# Designing a minibinder against DNA-binding protein HU

Target, DNA-binding protein HU from Prevotellaceae (possibly one domain of it): MEKRTITLNELIRLAKTRSGLSQETLRKSLQALLGATSEALDEGKRVSLDNFGSFCVRTIEERTVTPPPPHNTPVIVPKHQIVRFKPSKNIFLYHIKY

Starting binder, an 86-residue minibinder and the first parent: SEELLRRIERLAGDDNVTPEEVFDVIKDALATNDAFIYKVAIRFVEDYINMRDPPEGIEDIMYSKIWVMRKFIPELEEEERRRRSQ

Predicted complex (target, then binder):
């Protein structure tokens, strides 16, 4: 498999290598930032991380979708919200600069 | 099916995926009635939207279609469990 998912633990180990901070410090800091991000998004706020990207909440309006065979029965998709991440155009350079 | 999963894997690594190819994945995934394939397809579509930023009208249609897949997953998983029992 040429592509794979990095786990949270693997990400923290990489962060330790580049920063010199302990894994405990990194884990606590990450959990605090993610918690703050989640709370802001729950309130409908946008979270902007300069040169990395932003998180925002979008409202998707009601729509009827007819699945293909064998189902064929129209489904009313209600108005709902999703969370979008929009990468910065400079996201691949972030690790070099910061 | 395994061919669809291989197609999704190939497309996930391709920088030039068109919205039409994404809609074809959605259509083919829905036809499988397989909860695991639905989950894989949903992830693929969400990743595509986030990384390629398609036009908003296209994005909204994609989100509506994967909502349908997500809605059916619990029922499909129960059917799969029942089949595996006997």
């Amino acid at each position: 498999m040429e592509k794979r998912t990095i786990t949270l633990n693997e990400l923290i180990r990489l962060a330790k290598t580049r920063s010199g901070l302990s894994q405990e410090t990194l884990r606590k800091s990450l959990q605090a930032l993610l918690g703050a991000t989640s709370e802001a998004l729950d309130e409908g706020k946008r979270v902007s991380l300069d040169n990395f990207g932003s998180f925002c909440v979008r409202t998707i309006e009601e729509r009827t979708v007819t699945p293909p065979p064998p189902h064929n029965t129209p489904v009313i998709v209600p108005k709902h919200q999703i969370v979008r991440f929009k990468p910065s155009k400079n996201i691949f350079l972030y690790h070099i600069k910061y | 099916s395994e061919e669809l999963l291989r197609r999704i894997e190939r497309l996930a690594g391709d920088d030039n995926v068109t919205p039409e190819e994404v809609f074809d994945v959605i259509k083919d995934a829905l036809a499988t009635n397989d909860a695991f394939i639905y989950k894989v397809a949903i992830r693929f579509v969400e990743d595509y939207i986030n990384m390629r930023d398609p036009p908003e009208g296209i994005e909204d249609i994609m989100y509506s279609k994967i909502w349908v897949m997500r809605k059916f997953i619990p029922e499909l998983e129960e059917e799969e469990r029942r089949r595996r029992s006997q």

HU is a small bacterial protein that binds and bends DNA. The site has three parts. Target strands supply a basic patch (Arg58, Arg63, Arg84, Lys86) interleaved with greasy residues (Ile60, Val65, Val75, Val77, Ile82). A loop supplies a proline run, Pro67 to Pro70, ending at His71. Pro87 and the helix residue Phe92 form a further greasy spot.

In the starting model, binder helix 2 lies against the prolines, helix 3 and the loop after it meet Arg84 and Pro87, and helix 4 crosses the strands with acids facing the arginines. Everything here, structures and outcomes alike, is computed; nothing has been measured in the laboratory.

Each candidate below is compared with the parent, the best design so far, and replaces it only where the text says so.

1. This candidate carries Lys27 to Tyr and Met51 to Phe. Lys27, on helix 2, rests on target Pro68; Met51, on helix 3, rests on Pro87. With both mutations in place, the binder is predicted to bind the target more readily, and it becomes the parent. Tyr27 and Phe51 keep the same proline contacts. Aromatic rings generally stack well on proline, which may explain the gain, though the two mutations are not separated.

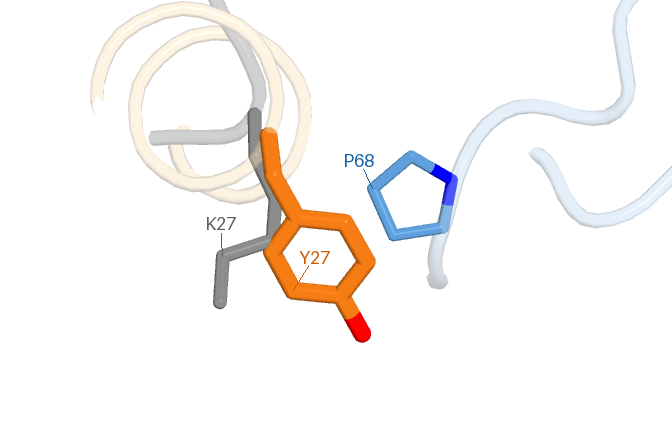
Close-up of Lys27 to Tyr beside target Pro68, with the old side chain in gray, the new one in orange and the target's residues in blue. In every panel, a dashed line is a polar contact in that particular model; some don't hold up in repeat predictions, and the text doesn't count them.

2. The mutations are Glu9 to Tyr on helix 1, and Glu59 to His, Ser64 to Lys and Val68 to Met on helix 4. Glu9 touches target Met1, Glu59 forms salt bridges with Arg58 and Arg84, Ser64 sits against Arg63 and Val77, and Val68 against Val65 and Val75. As a result of the four changes, predicted affinity decreases sharply, and the parent stays. The model settles on no reliable placement, so new contacts cannot be read. Losing an acid and adding a lysine near target arginines is a plausible cause.

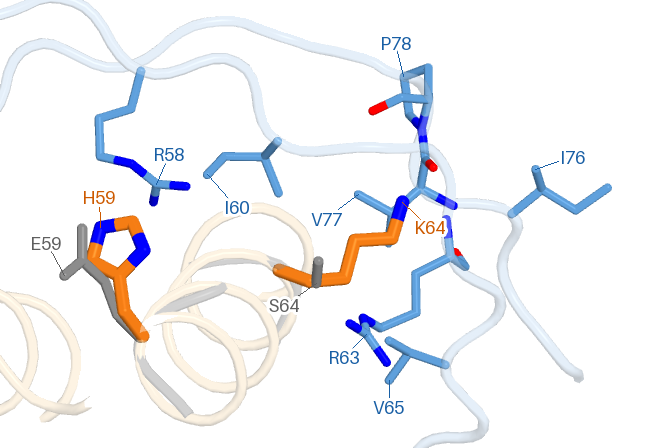
Ser64 to Lys and Glu59 to His, laid onto the earlier design's pose, with target Arg58, Ile60, Arg63, Val65, Ile76, Val77 and Pro78.

3. Two helix 4 residues become tyrosine: Ile61 to Tyr and Trp67 to Tyr. Ile61 has only slight contact with target Arg63, while Trp67 covers Val77, Pro78 and His80. Note on this pair: predicted binding stays about where it was, and the parent is kept. Tyr61 now lies against Arg63, and Tyr67 holds all three of the tryptophan's contacts. One aromatic ring probably stands in for another at 67, although Asn50 loses its hydrogen bond to Arg84.

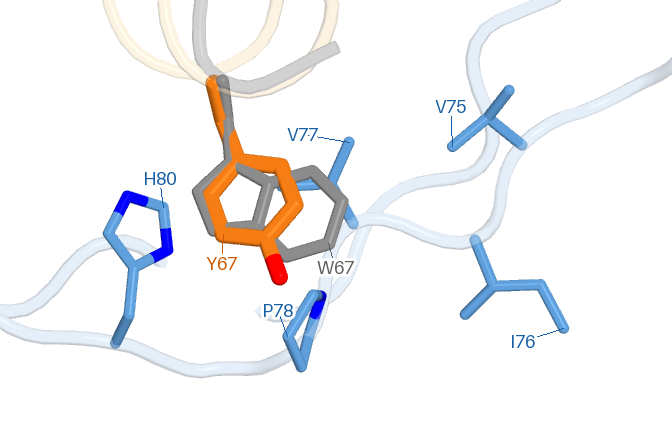
Close-up of Trp67 to Tyr with target Val75, Ile76, Val77, Pro78 and His80.

4. Here the acids of helix 4 change: Glu56 to Arg and Asp60 to Ala. Both form salt bridges with target Arg58. What the pair produces, where the target is concerned, is roughly unaltered predicted binding, so the parent remains. Arg56 still lies along Arg58 despite the matching charge, and Ala60 makes little contact. Asp53 gains a salt bridge with Lys86, which may offset some of the lost charge pairing.

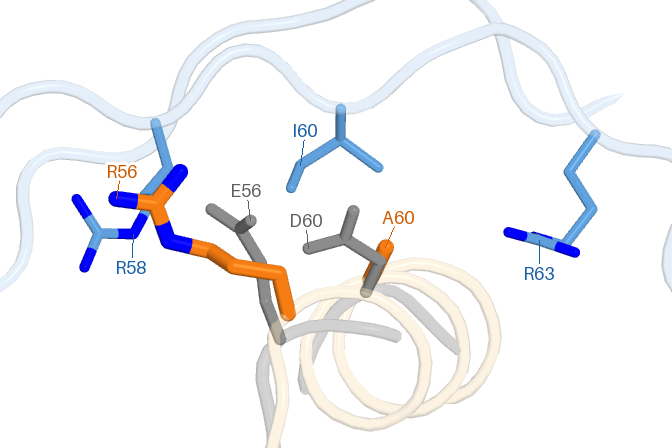
Close-up of Asp60 to Ala and Glu56 to Arg with target Arg58, Ile60 and Arg63.

5. The mutations are Ile49 to Val, Asn50 to His and Phe51 to Tyr on helix 3, with Glu56 to Thr on helix 4. Ile49 packs on target Arg84 and bonds to it through its backbone; Asn50 hydrogen-bonds to Arg84 through both backbone and side chain; Phe51 covers Pro87; Glu56 pairs with Arg58. If the binder takes on all four, its engagement with the target will likely be impaired, and the parent stays. Val49, His50 and Thr56 make only slight contact, and Tyr51 has no lasting one. The broad loss of contact probably outweighs a new salt bridge from Asp53 to Lys86.

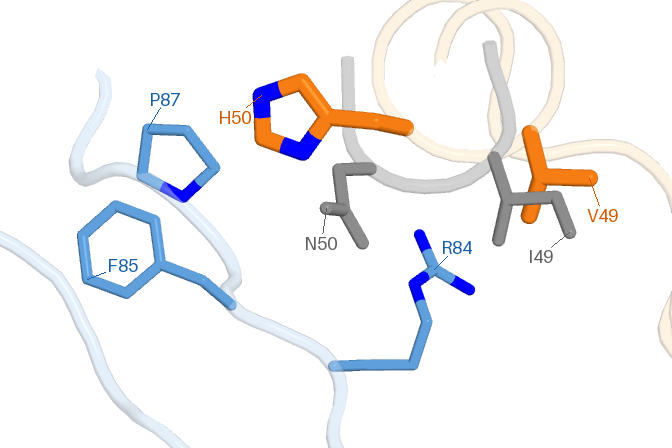
Close-up of Asn50 to His and Ile49 to Val with target Arg84, Phe85 and Pro87.

6. Neighbors on helix 4 change: Glu59 to Val and Asp60 to Asn. Glu59 forms salt bridges with target Arg58 and Arg84, Asp60 with Arg58. With these mutations, the binder is predicted to bind the target less readily, and the parent is retained. Val59 still touches Arg58, but neither new residue carries a charge to pair with the arginines, a likely reason for the drop. Candidate 4 lost Asp60 without much change, so suspicion falls more on Glu59.

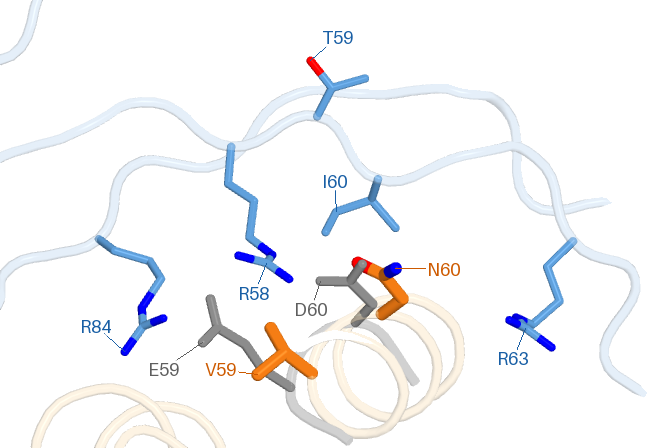
Close-up of Asp60 to Asn and Glu59 to Val with target Arg58, Thr59, Ile60, Arg63 and Arg84.

7. The mutations are Glu9 to Lys, Tyr27 to Lys, Asp60 to Glu and Tyr63 to Lys. Glu9 touches target Met1, Tyr27 covers Pro68, Asp60 pairs with Arg58, and Tyr63, on helix 4, rests on Ile60 and Ile82. As a result, predicted affinity decreases by a wide margin, and the parent stays. No dependable pose emerges to show new contacts. Since Glu60 keeps its charge, the three added lysines look more suspect, notably Lys63 beside two isoleucines.

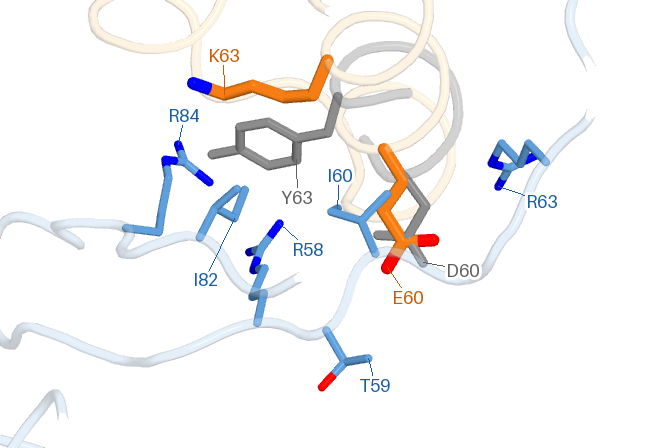
Close-up of Asp60 to Glu and Tyr63 to Lys with target Arg58, Thr59, Ile60, Arg63, Ile82 and Arg84.

8. This candidate has Phe51 to Leu on helix 3 and Glu59 to Ser on helix 4. Phe51 rests on target Pro87; Glu59 pairs with Arg58 and Arg84. Note on the two: predicted binding goes down, and the parent is unchanged. Leu51 finds no stable partner, and Ser59 keeps only a hydrogen bond to Arg58. The lost ring and the lost charge are both plausible causes.

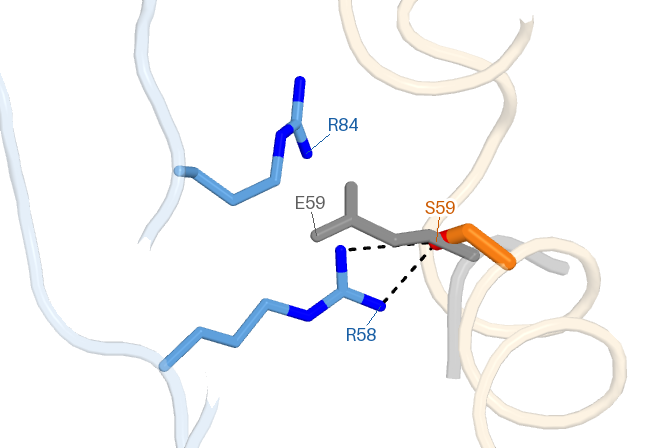
Close-up of Glu59 to Ser with target Arg58 and Arg84.

9. The mutations are Leu30 to Phe on helix 2 and Lys65 to Leu on helix 4. Leu30 rests on target Pro68, Lys65 on Val65. What they produce, where the target is concerned, is much the same predicted binding, and the parent stays. Phe30 spreads over Pro67, Pro68 and His71, while Leu65 keeps the valine contact. The contacts do not explain why the wider coverage brings no gain.

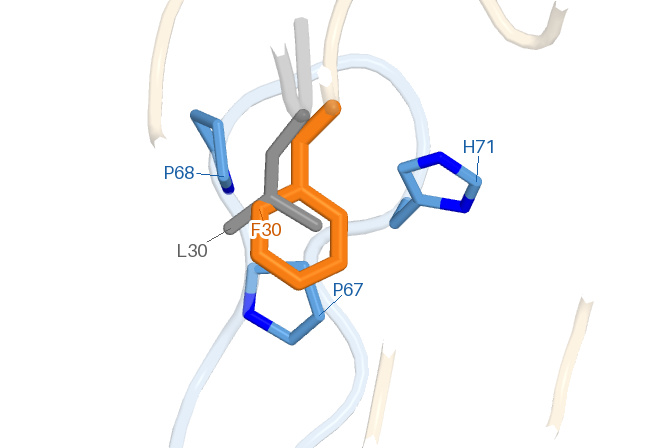
Close-up of Leu30 to Phe with target Pro67, Pro68 and His71.

10. Helix 4 takes Ser64 to Thr and Lys71 to Tyr. Ser64 touches target Arg63 and Val77; Lys71 touches Val75. If the binder takes on both, its engagement with the target will likely be preserved, without displacing the parent. Thr64 keeps both contacts and adds a hydrogen bond to Arg63, and Tyr71 stays on Val75. Val68 loses its own contact with Val75, so gains and losses may cancel.

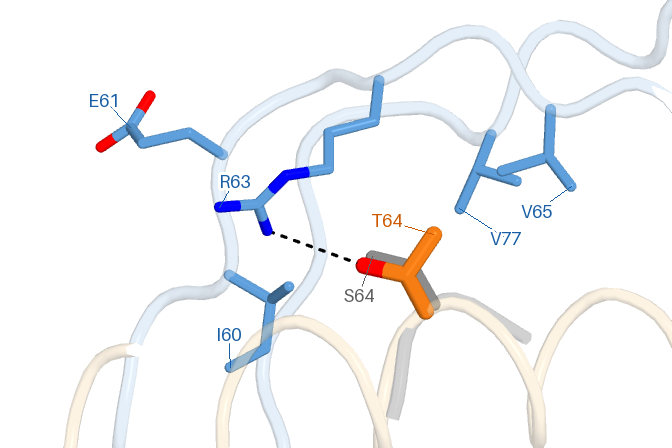
Close-up of Ser64 to Thr with target Ile60, Glu61, Arg63, Val65 and Val77.

11. This candidate pairs Tyr27 to Phe with Asn50 to Gln. Tyr27 covers target Pro68, and Asn50 hydrogen-bonds to Arg84 through backbone and side chain. With these mutations the binder is predicted to bind the target about as before, and the parent stays. Phe27 still covers Pro68, which suggests the ring matters more there than the hydroxyl. Gln50 bonds instead to the backbone of Phe85, while Phe51 loses Pro87.

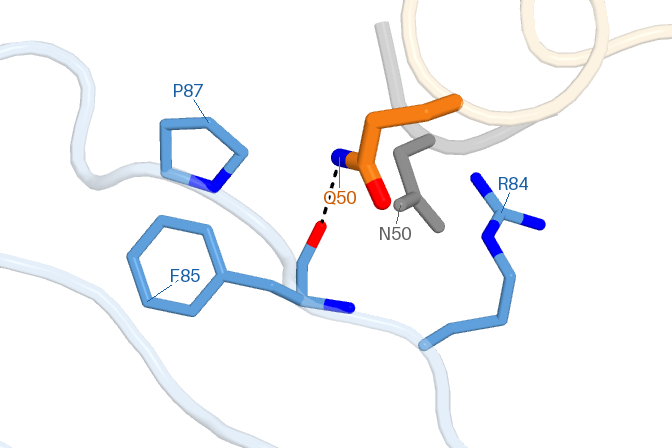
Close-up of Asn50 to Gln with target Arg84, Phe85 and Pro87.

12. The mutations are Ala31 to Ser on helix 2, and Glu56 to Arg, Ile61 to Tyr and Lys65 to Leu on helix 4. Ala31 lightly touches target Pro68, Pro69 and Pro70; Glu56 pairs with Arg58; Ile61 grazes Arg63; Lys65 lies on Val65. As a result of the four together, predicted affinity increases, and this candidate becomes the parent. Ser31 hydrogen-bonds to the backbone of Pro69, Tyr61 lies on Arg63, Leu65 stays on Val65, and Arg56 lies along Arg58. The new polar bond and larger ring may help, but no single mutation can be credited.

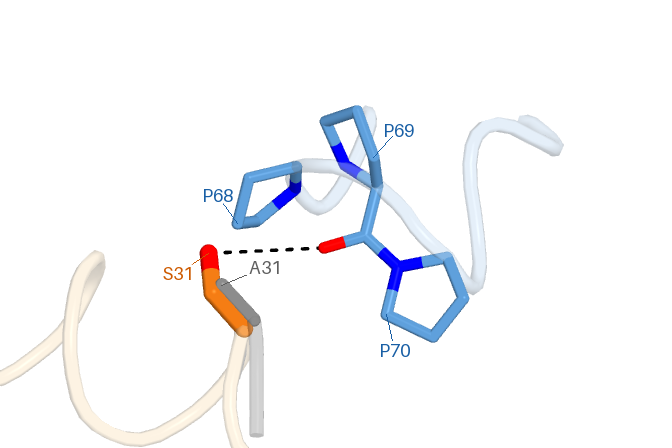
Close-up of Ala31 to Ser with target Pro68, Pro69 and Pro70.

13. The mutations are Asp53 to Tyr, in the loop after helix 3, and Trp67 to Leu on helix 4. Asp53 forms a salt bridge with target Arg84; Trp67 covers Val77, Pro78 and His80. Note on this pair: predicted binding goes down a long way, and the parent stays. Tyr53 packs on Arg84 and bonds to the backbone of Phe85, but Leu67 no longer reaches Pro78. The smaller side chain and the missing acid are both possible causes.

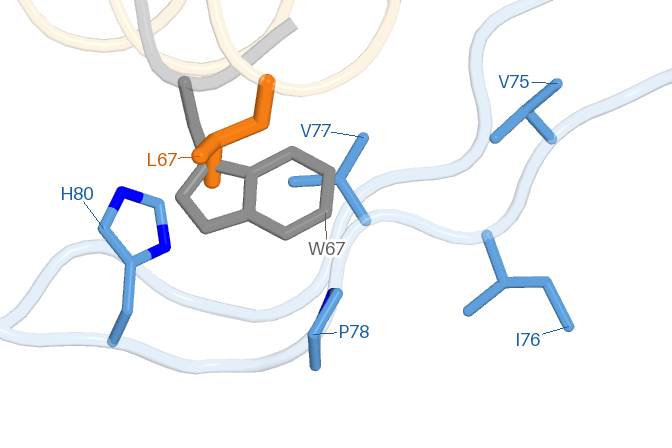
Close-up of Trp67 to Leu with target Val75, Ile76, Val77, Pro78 and His80.

14. Four residues change: Asn33 to Ser, Phe51 to Ile, Glu59 to Arg and Trp67 to Arg. Asn33, in a loop, touches target Pro70 and hydrogen-bonds to His71; Phe51 rests on Pro87 and Phe92; Glu59 pairs with Arg58 and Arg84; Trp67 covers Val77, Pro78 and His80. What they produce, where the target is concerned, is far weaker predicted binding, so the parent is kept. The modelled placement is too uncertain to list contacts. Arg59 would set like charge against the target's arginines, a probable contributor.

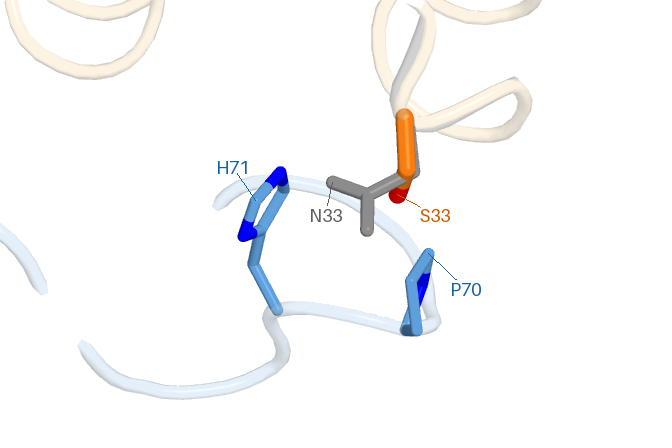
Asn33 to Ser, laid onto the earlier design's pose, with target Pro70 and His71.

15. The mutations are Asn50 to Arg and Phe51 to Leu on helix 3, and Glu59 to Pro and Tyr61 to Phe on helix 4. Asn50 makes slight contact with target Arg84, Phe85 and Pro87; Phe51 rests on Pro87 and Phe92; Glu59 pairs with Arg58 and Arg84; Tyr61 lies on Arg63. If the binder takes on all four, its engagement with the target will likely be badly impaired, and the parent stays. Phe61 keeps its contact, but Leu51 has no lasting one and Pro59 merely touches Arg58. Proline also tends to disrupt helices, which may add to the lost charge.

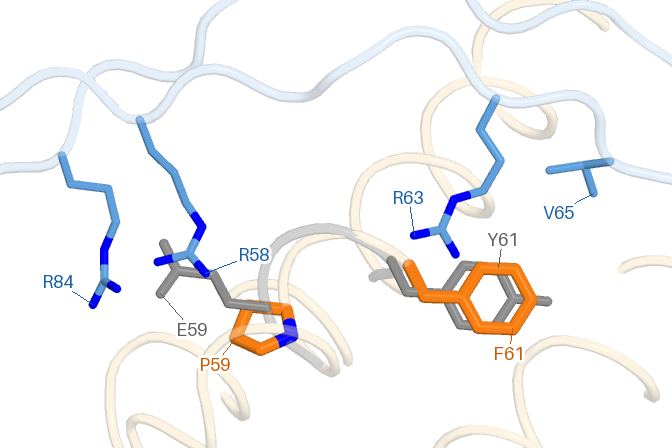
Close-up of Glu59 to Pro and Tyr61 to Phe with target Arg58, Arg63, Val65 and Arg84.

16. The mutations are Leu30 to Met, Phe51 to Tyr, Tyr61 to Phe and Phe72 to Gln. Leu30 rests on target Pro68, Phe51 on Pro87 and Phe92, Tyr61 on Arg63, and Phe72, on helix 4, on His71. With these in place, the binder is predicted to bind the target less readily, and the parent stays. Met30 and Phe61 each gain a neighbor, Pro67 and Val65 respectively. Tyr51 loses Phe92, however, and Gln72 has no lasting contact, so lost aromatic packing is the likelier cause.

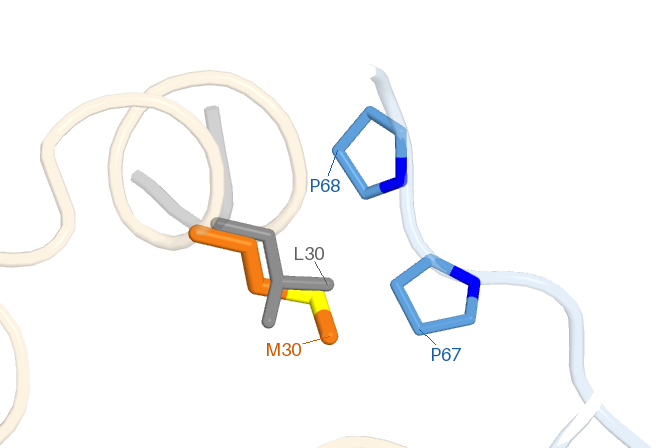
Close-up of Leu30 to Met with target Pro67 and Pro68.

The overall best is candidate 12, which differs from the starting binder by Lys27 to Tyr, Ala31 to Ser, Met51 to Phe, Glu56 to Arg, Ile61 to Tyr and Lys65 to Leu: SEELLRRIERLAGDDNVTPEEVFDVIYDALSTNDAFIYKVAIRFVEDYINFRDPPRGIEDYMYSLIWVMRKFIPELEEEERRRRSQ

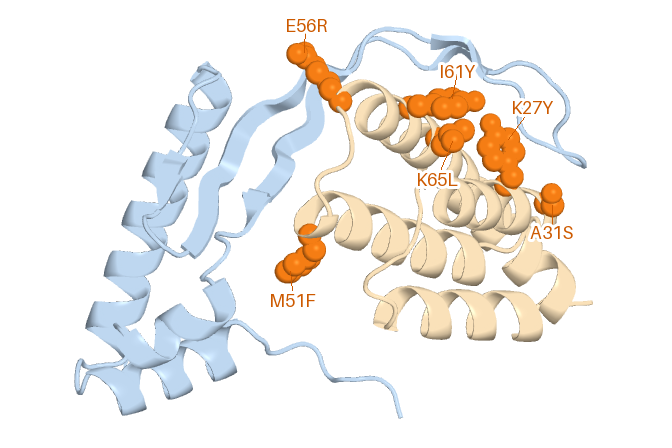
The whole final complex, with the target in pale blue, the binder in pale orange and the side chains that differ from the start as orange spheres.

What this target wants from a binder, as far as the predictions go, is acid for its arginines and rings for its prolines. They favor keeping Glu59 between Arg58 and Arg84: all five candidates that replace it fall, though always alongside other mutations. Asp53 also pairs with Arg84, but its one replacement came with a change at Trp67. Acid is not needed everywhere, since Arg56 is tolerated beside Arg58 and Asp60 to Ala costs little in candidate 4.

Against the proline loop, the predictions favor an aromatic at 27, Tyr or Phe, with a greasy residue at 30 and Ser31 nearby. Phe51 suits Pro87 and Phe92; Tyr, Leu and Ile there appear only in weaker candidates, never alone. Position 67 wants a large aromatic, Trp or Tyr, over Val77, Pro78 and His80; Leu and Arg both accompany steep losses. Tyr63 suits the isoleucines, and Leu65 sits comfortably on Val65.

The main things to avoid are added positive charge at 59, 63 or 64, and small or flexible side chains where a ring now packs. These remain cautions rather than rules, because every candidate changes at least two residues at once.